# Fitting a helical minibinder to a coral snake C-type lectin

How does a small protein grip a surface where negative charges sit beside nonpolar patches? Burying the nonpolar parts is usually rewarding, but carboxylates give up their water reluctantly unless they receive a partner in return. This site on a C-type lectin from Micrurus corallinus poses that problem for a 92-residue helical minibinder.

Target sequence: YTCPIDWLSRNGLCYKLFDDTKTWPDAEIFCRKHKPGCHLTSIHSEAESADLAEYIYDYLKSEKNVWIGLNDPQKERIWEWTDRSSTNYTSWNEGEPNNSWNKEYCVHLLASQGYLKWNDTPCESLFAFICRCQF

Starting binder sequence: QSAAREAELGELYERSDALFDEVIASESDPEIRGRLARLQERFRALQGSSADVFRGLAAMAEFLAEKQEGTPNGRRIRALADLLREIRDVLQ

In silico complex, binder last:
Amino acid sequence: YTCPIDWLSRNGLCYKLFDDTKTWPDAEIFCRKHKPGCHLTSIHSEAESADLAEYIYDYLKSEKNVWIGLNDPQKERIWEWTDRSSTNYTSWNEGEPNNSWNKEYCVHLLASQGYLKWNDTPCESLFAFICRCQF
Amino acid sequence: QSAAREAELGELYERSDALFDEVIASESDPEIRGRLARLQERFRALQGSSADVFRGLAAMAEFLAEKQEGTPNGRRIRALADLLREIRDVLQ
């Protein structure tokens, strides 16, 4: 299967950056509405992280942070990908995560770190986002 | 004062581009070499952008330096990241 035009194709999966900003929950809903098997992207290796960072630089029209599919839905610092894939790989920015126990936090790629490092922030922030789809 | 700043940026852009050429030519790992070449293309296209843009470019260069840690080219890539940070600092 060939990914749509302007989607990143990698290892049989298709990724799409959306420049319009959304809250994390709205971004996840948006991804899921494309088709079953679409979510905010997970990240599982340094190579995948670097490919996504380069893709973001090619397509983002202005510097903004970018949501990925990791959150702490039970507010207990138990980070989960929305696609339910493994959380073995991490790329937290220095000193992160720093979320409080009583608030749901969501994870984005840091523009200031070349989109290579992760930060947790309240899920209501408006950021760009990447969907990853199994076609 | 503005002319002096523009001259300093021009010098830093030229030095950075020359060091990009050097690190790309010296890099034996084809994946890292490809990433360096693409980073150079972005650097050229984004000259005149904000300090925040160059902070990000420097972070990408630093990532590549870490991948080549312990090699002579790794030190050159780190010097490249330092030049990109100097550009950031002039733009602030």

All structures and binding effects here are inferred by computation rather than observed in experiments.

In the starting model, the binder's second helix faces an acidic helix of the target, offering Arg35, Arg38 and Arg42 to the target's Asp51, Glu54 and Asp58. The binder's third helix stretches from the target's loop residues Glu63, Ser112 and Gln113 to its Glu46, with binder Met60 resting on target Ala53, Glu54 and Tyr57 along the way. Each variant is made from, and compared with, the best design so far, called the reference. At first this is the starting design.

## R35Y and F63K

True or false: R35Y with F63K would boost affinity for the target. False; predicted affinity goes down, and neither edit is kept.

In the reference, binder Arg35 on helix 2 lies against target Ala50 and forms salt bridges with Asp51 and Glu54. Binder Phe63 on helix 3 covers target Ala50 and Leu116. The variant cannot be placed reliably on the target, so its contacts are unknown. Removing a charge from the acidic patch and adding one to the nonpolar patch could each be costly.

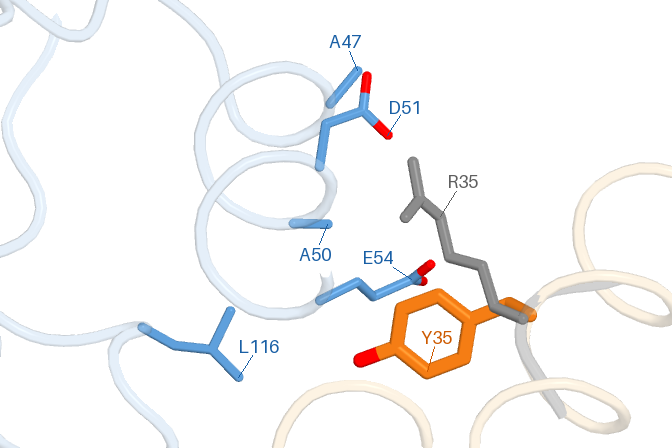
R35Y overlaid on the reference pose near target Ala50, Asp51 and Glu54, with the old side chain gray, the new one orange and target residues blue. Only one of the repeated predictions is pictured each time, with dashes for its possible hydrogen bonds; a bond that most other predictions lack is treated as absent in the text.

## R42E

Does R42E reduce binding to the target? Yes, it is predicted to, so the reference stays.

Binder Arg42, on helix 2, pairs with target Asp58, leans on Glu54 and hydrogen-bonds to that residue's backbone. Glutamate can supply neither the positive charge nor the hydrogen-bond donor. No dependable pose emerges, but repulsion from the target's acids is a reasonable inference.

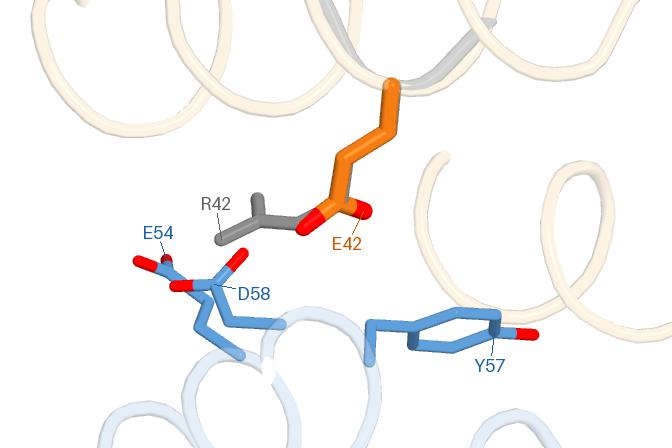
R42E on the reference pose, beside target Glu54, Tyr57 and Asp58.

## R35F

Is R35F likely to harm binding? Yes, the prediction is weaker binding, and the edit is dropped.

Phenylalanine might still cover target Ala50, but it cannot replace the salt bridges from binder Arg35 to target Asp51 and Glu54. Although the variant's placement is uncertain, this lone edit suggests that nonpolar bulk is no substitute for arginine here.

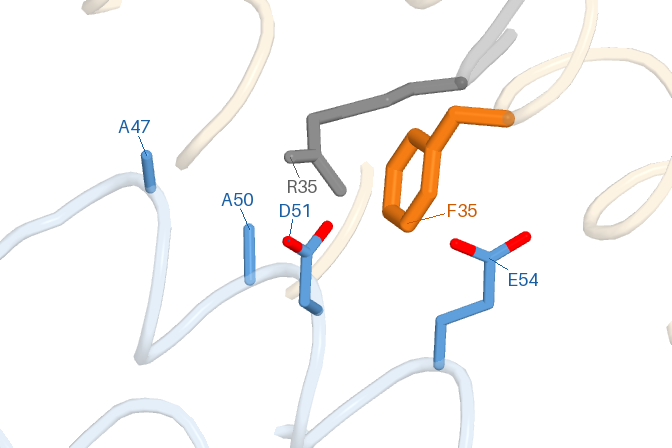
R35F with target Ala47, Ala50, Asp51 and Glu54.

## E6S

What verdict would you give E6S? Neutral; predicted binding is about flat, and the reference is unchanged.

Binder position 6 lies on helix 1, where neither glutamate nor serine makes a lasting contact with the target. Removing a negative charge away from the interface appears to matter little, even against an acidic site.

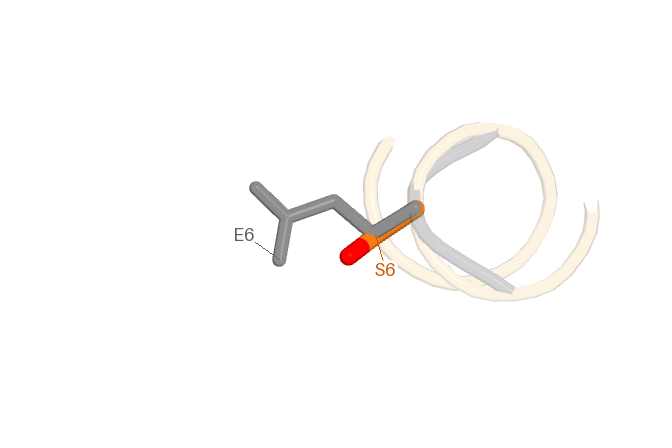
E6S with the reference binder laid onto the variant's pose and no target residue close enough to draw.

## A59Y and K67H

True or false: A59Y with K67H would strengthen binding. False; computed affinity falls, and both edits are set aside.

On binder helix 3, Ala59 sits against target Gln113 and Lys67 forms a salt bridge with target Glu46. Tyrosine needs far more room than alanine, while histidine is shorter than lysine and mostly uncharged at neutral pH. Either crowding or a lost ion pair could be responsible, and the modelled complex is too uncertain to decide.

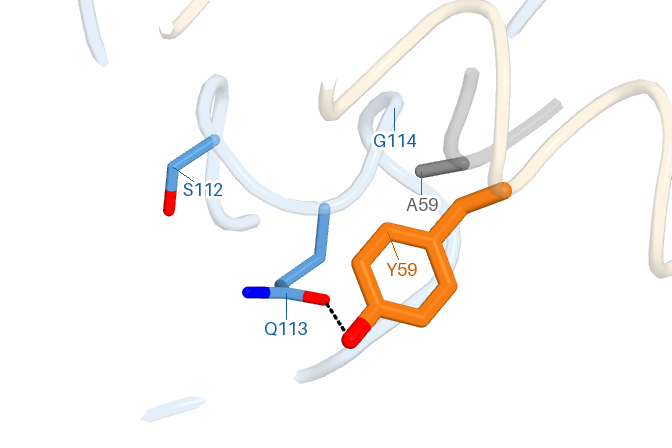
A59Y beside target Ser112, Gln113 and Gly114.

## R35L and L57M

Does R35L with L57M reduce binding? Yes, modelled binding weakens, and the reference stands.

Leucine at binder position 35 has no charge to offer target Asp51 and Glu54. Binder Leu57, on helix 3, only grazes target Tyr57, and what methionine does there is unresolved for lack of a reliable pose. The missing salt bridges are the likelier cause, given R35F, but the paired edits cannot be separated.

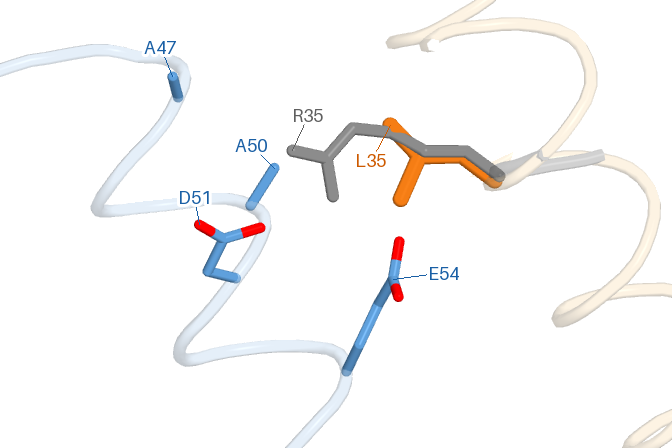
R35L on the reference pose, near target Ala50, Asp51 and Glu54.

## R35K and R38P

Is R35K with R38P likely to be harmful? Yes, binding is expected to suffer, so neither edit carries forward.

Lysine preserves the charge at binder position 35 but lacks arginine's broad guanidinium group, which suits bridging two carboxylates. Proline removes the salt bridge from binder Arg38 to target Glu54 and, having no backbone NH, may distort helix 2. Either change could explain why the variant finds no convincing fit.

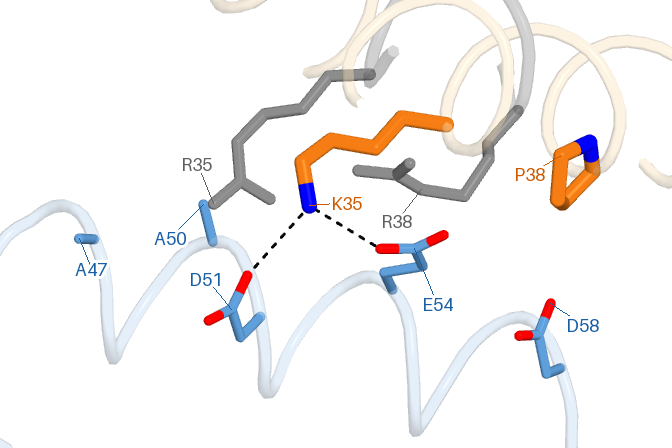
R35K and R38P with target Asp51, Glu54 and Asp58.

## R38E and G56Q

What verdict would you give R38E with G56Q? Unfavourable; predicted binding goes down, and the pair is dropped.

R38E puts a like charge where the binder had a partner for target Glu54. Binder Gly56, on helix 3, lightly brushes target Tyr57, Ala111 and Gly114, so glutamine may find little room. With no trustworthy pose, repulsion and crowding both remain possible.

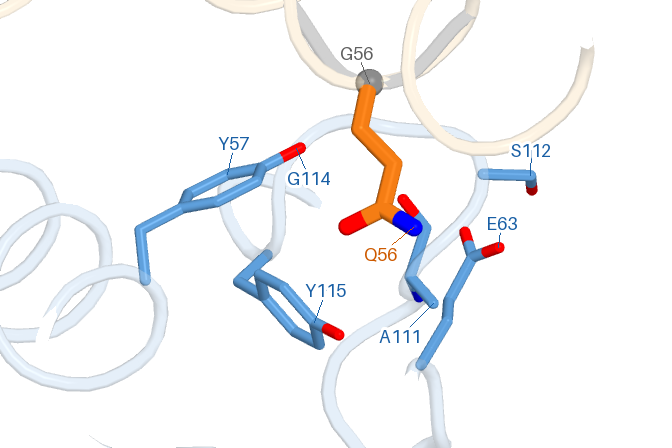
G56Q on the reference pose, among target Tyr57, Ala111, Ser112 and Gly114.

## D52I and F63R

True or false: D52I with F63R would raise affinity. False; modelled affinity drops, and the reference holds.

Binder Asp52, on helix 3, touches the similarly charged target Glu63, so isoleucine should remove a repulsion. F63R, however, puts a charge where the binder's ring covered target Ala50 and Leu116. That cost may outweigh any relief, though neither edit is isolated and the new contacts cannot be assigned.

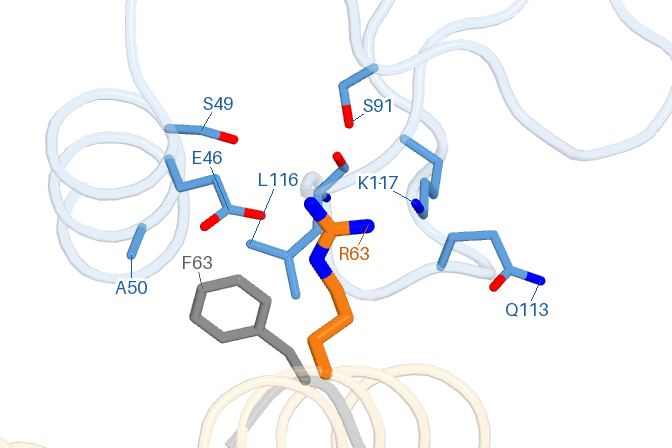
F63R on the reference pose, near target Glu46, Ala50 and Leu116.

## R35I and K67R

Does R35I with K67R weaken binding? Yes, by prediction it does, and neither edit is retained.

Arginine at binder position 67 could in principle preserve lysine's pairing with target Glu46. Isoleucine at position 35 cannot preserve the bridges to target Asp51 and Glu54, making it the stronger suspect. There is no settled pose to check this against.

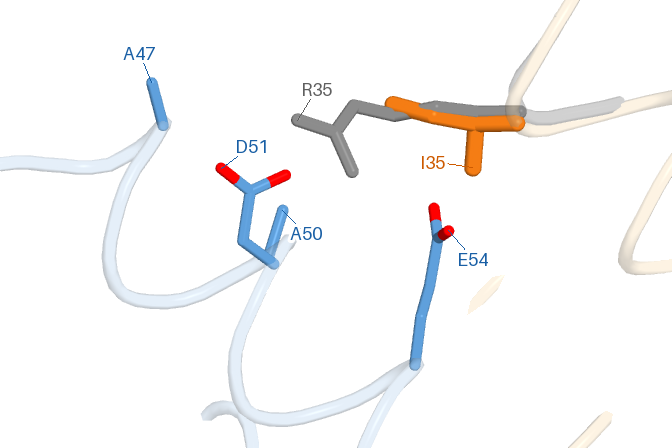
R35I on the reference pose, facing target Ala50, Asp51 and Glu54.

## R42N and D52I

Is R42N with D52I likely to harm binding? No, the pair is predicted to be beneficial, and this variant becomes the reference.

Binder Asn42 gives up arginine's salt bridge and backbone hydrogen bond, and only skims target Glu54, Tyr57 and Asp58. Binder Ile52 lies against target Glu63 and Ser112 without aspartate's charge conflict. Elsewhere on the binder, Arg38 now presses against target Glu54, Leu46 meets target Tyr57, and Ser50 hydrogen-bonds to target Glu63.

Relief of repulsion is a plausible source of the gain, although neither edit can take sole credit. D52I also appears in the weaker variant with F63R, which shows why an edit should not be judged from one pairing.

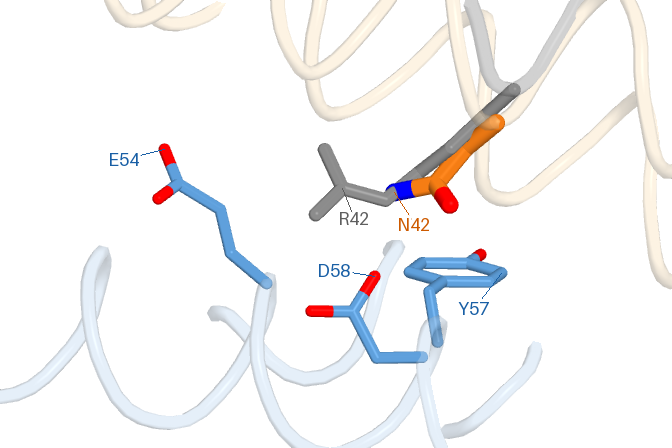
R42N beside target Glu54, Tyr57 and Asp58.

## F63K

What verdict would you give F63K alone? Strongly unfavourable; predicted binding falls sharply, and the edit is rejected.

In the new reference, binder Phe63 contacts target Glu46, Ala50 and Leu116. Lysine might seem a good partner for the glutamate, yet the variant has no credible docked arrangement. The patch apparently prefers a broad nonpolar face, consistent with both earlier variants that put a charge here.

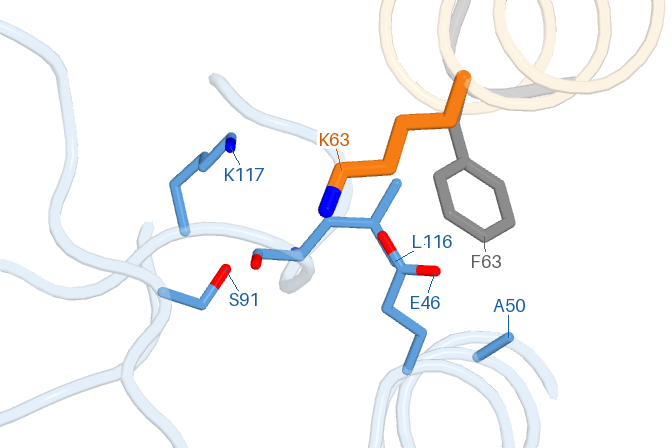
F63K on the reference pose, with target Glu46, Ala50 and Leu116.

## R38A

True or false: R38A would boost affinity. False; computed affinity is far lower, so the arginine stays.

Binder Arg38 both lies along target Glu54 and pairs with its charge. Alanine is too short to reproduce this, and the variant's position on the target becomes uncertain. Because alanine suits helices well, the lost interaction is a likelier explanation than a damaged fold.

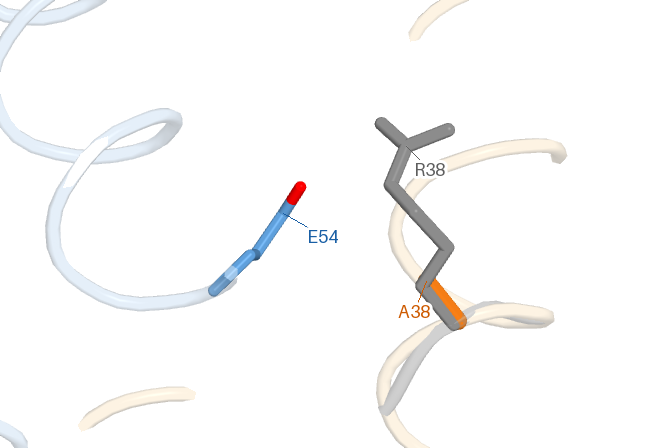
R38A on the reference pose, opposite target Glu54.

## G56L and K67Y

Does G56L with K67Y reduce binding? Yes, the predicted reduction is large, and both edits are discarded.

Binder Gly56 lies just within reach of target Tyr57 and the loop from Ala111 to Gly114, where leucine could wedge the proteins apart. Tyrosine at binder position 67 forfeits the salt bridge to target Glu46. No clear pose results, and the loss cannot be divided between the edits.

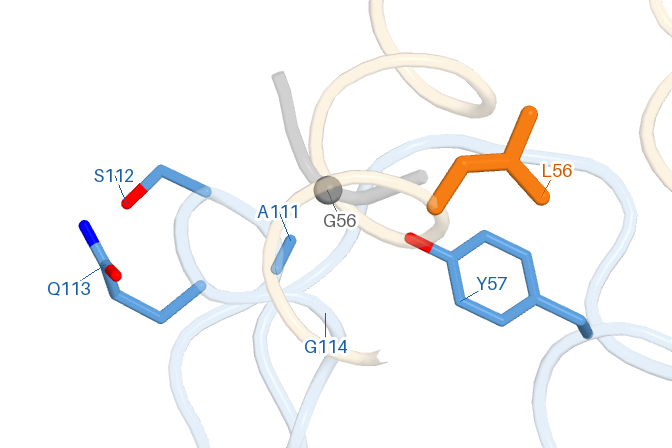
G56L on the reference pose, by target Tyr57 and Ala111 through Gly114.

## R35W

Is R35W likely to be harmful? Yes, it is predicted to be very harmful, and the reference is unchanged.

Tryptophan offers a large surface and a hydrogen-bond donor, but no positive charge for target Asp51 and Glu54. Its own contacts cannot be established. As with R35F, an aromatic ring seems unable to make up for the salt bridges of binder Arg35.

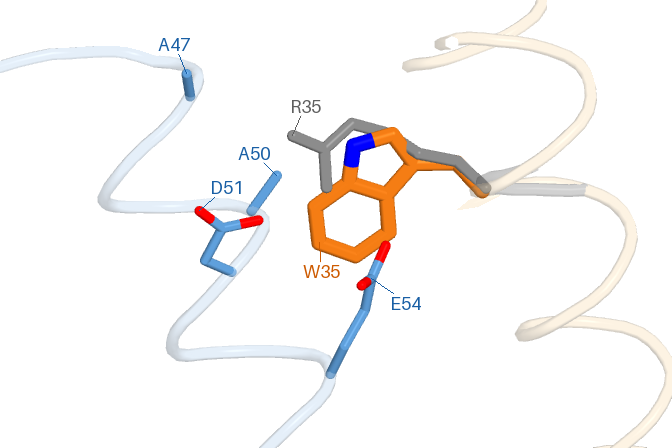
R35W on the reference pose, near target Ala50, Asp51 and Glu54.

## I52M and K67Y

What verdict would you give I52M with K67Y? Unfavourable; modelled binding drops steeply, and neither edit is kept.

Methionine is a more flexible replacement for binder Ile52, which rests on target Glu63 and Ser112. Tyrosine again removes the binder's ion pair with target Glu46, and the complex is again poorly defined. Two large losses sharing K67Y cast suspicion on it, though each includes a second edit.

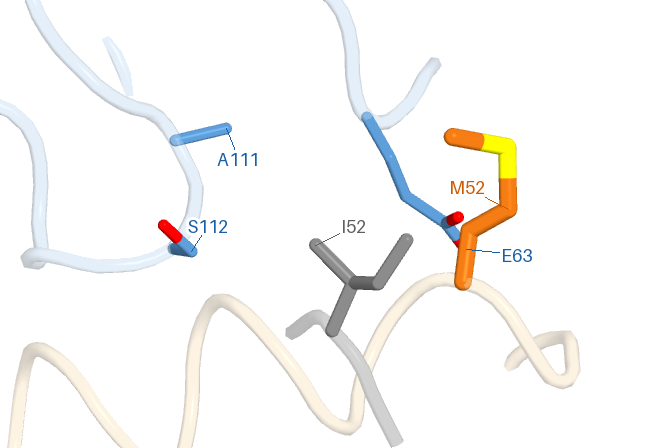
I52M on the reference pose, beside target Glu63, Ala111 and Ser112.

## R55A

True or false: R55A would boost affinity. True; predicted affinity rises greatly, and the variant becomes the reference.

Binder Arg55, on helix 3, touches target Ser112 but forms no salt bridge with the target. Alanine touches the same residue, so the contacts alone do not explain the gain. Perhaps it lets the helix sit against the loop without having to confine and partly dehydrate a long, charged side chain.

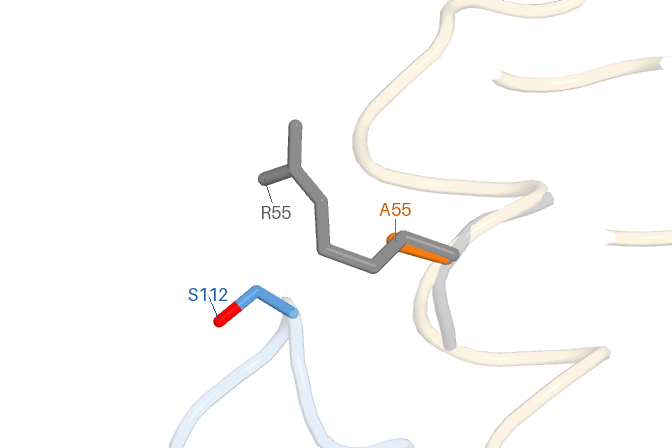
R55A next to target Ser112.

## L57F

Does L57F reduce binding? No, it increases predicted binding, and the edit joins the reference.

Binder Leu57 by now sits against target Tyr57, and phenylalanine keeps that partner. Binder Asn42 also settles onto the tyrosine, while binder Leu46 leaves it and Ile52 loses its contact with target Glu63. A larger, aromatic face plausibly fits the tyrosine better, although the neighbouring shifts may contribute.

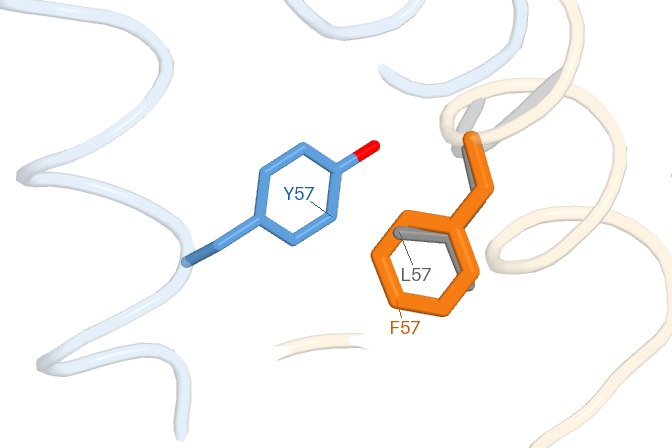
L57F beside target Tyr57.

## N42V

Is N42V likely to harm binding? Yes, computed binding weakens, and asparagine is retained.

Both side chains at binder position 42 contact target Tyr57. With valine, binder Ile52 regains its contact with target Glu63, but binder Arg38 loses a salt bridge that it makes to target Asp58 in the reference. That loss may account for the result, perhaps because branched, nonpolar valine changes how helix 2 sits beside the acids.

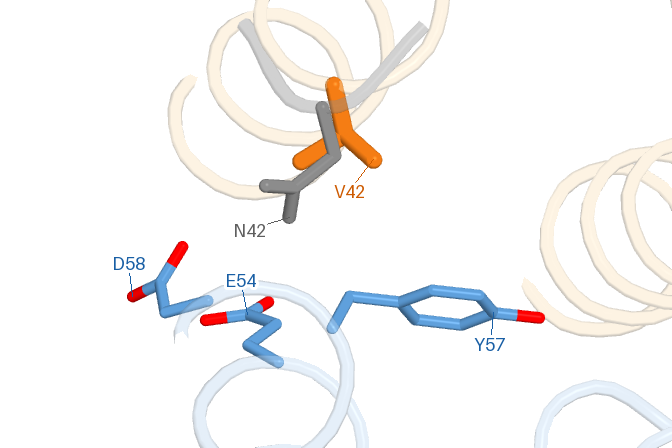
N42V with target Glu54, Tyr57 and Asp58.

## R42N, D52I, R55A and L57F together

The best design of the series carries these four edits. Its modelled interface is well defined, and it is predicted to bind far better than the starting design.

Final binder sequence: QSAAREAELGELYERSDALFDEVIASESDPEIRGRLARLQENFRALQGSSAIVFAGFAAMAEFLAEKQEGTPNGRRIRALADLLREIRDVLQ

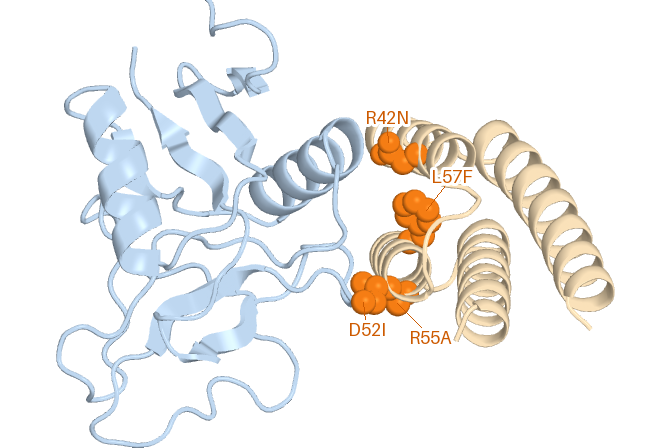
The whole final complex, with the target pale blue, the binder pale orange and the side chains that differ from the start as orange spheres.

What does this target want from a binder? On helix 2, the predictions favour Arg35 for target Asp51 and Glu54, and Arg38 for target Glu54 and Asp58. Binder Lys67 pairs with target Glu46 and also looks worth keeping, though that evidence comes only from paired edits. At binder position 42, asparagine is preferred to valine, and glutamate fares worse than arginine.

On helix 3, the predictions favour aromatic rings at two positions: Phe57 against target Tyr57, which binder Met60 also touches, and Phe63 over target Ala50 and Leu116. Facing the target's loop from Ala111 to Gly114, they favour small residues, clearly for binder Ala55 and tentatively for Gly56 and Ala59. Near target Glu63, the best design has an uncharged Ile52, packing from Val53 and hydrogen bonds from Ser50.

The changes to avoid, by these predictions, are replacing the binder's arginines at 35 and 38, placing acids opposite the target's acids, putting a positive charge at binder position 63, and probably adding bulk against the target's loop.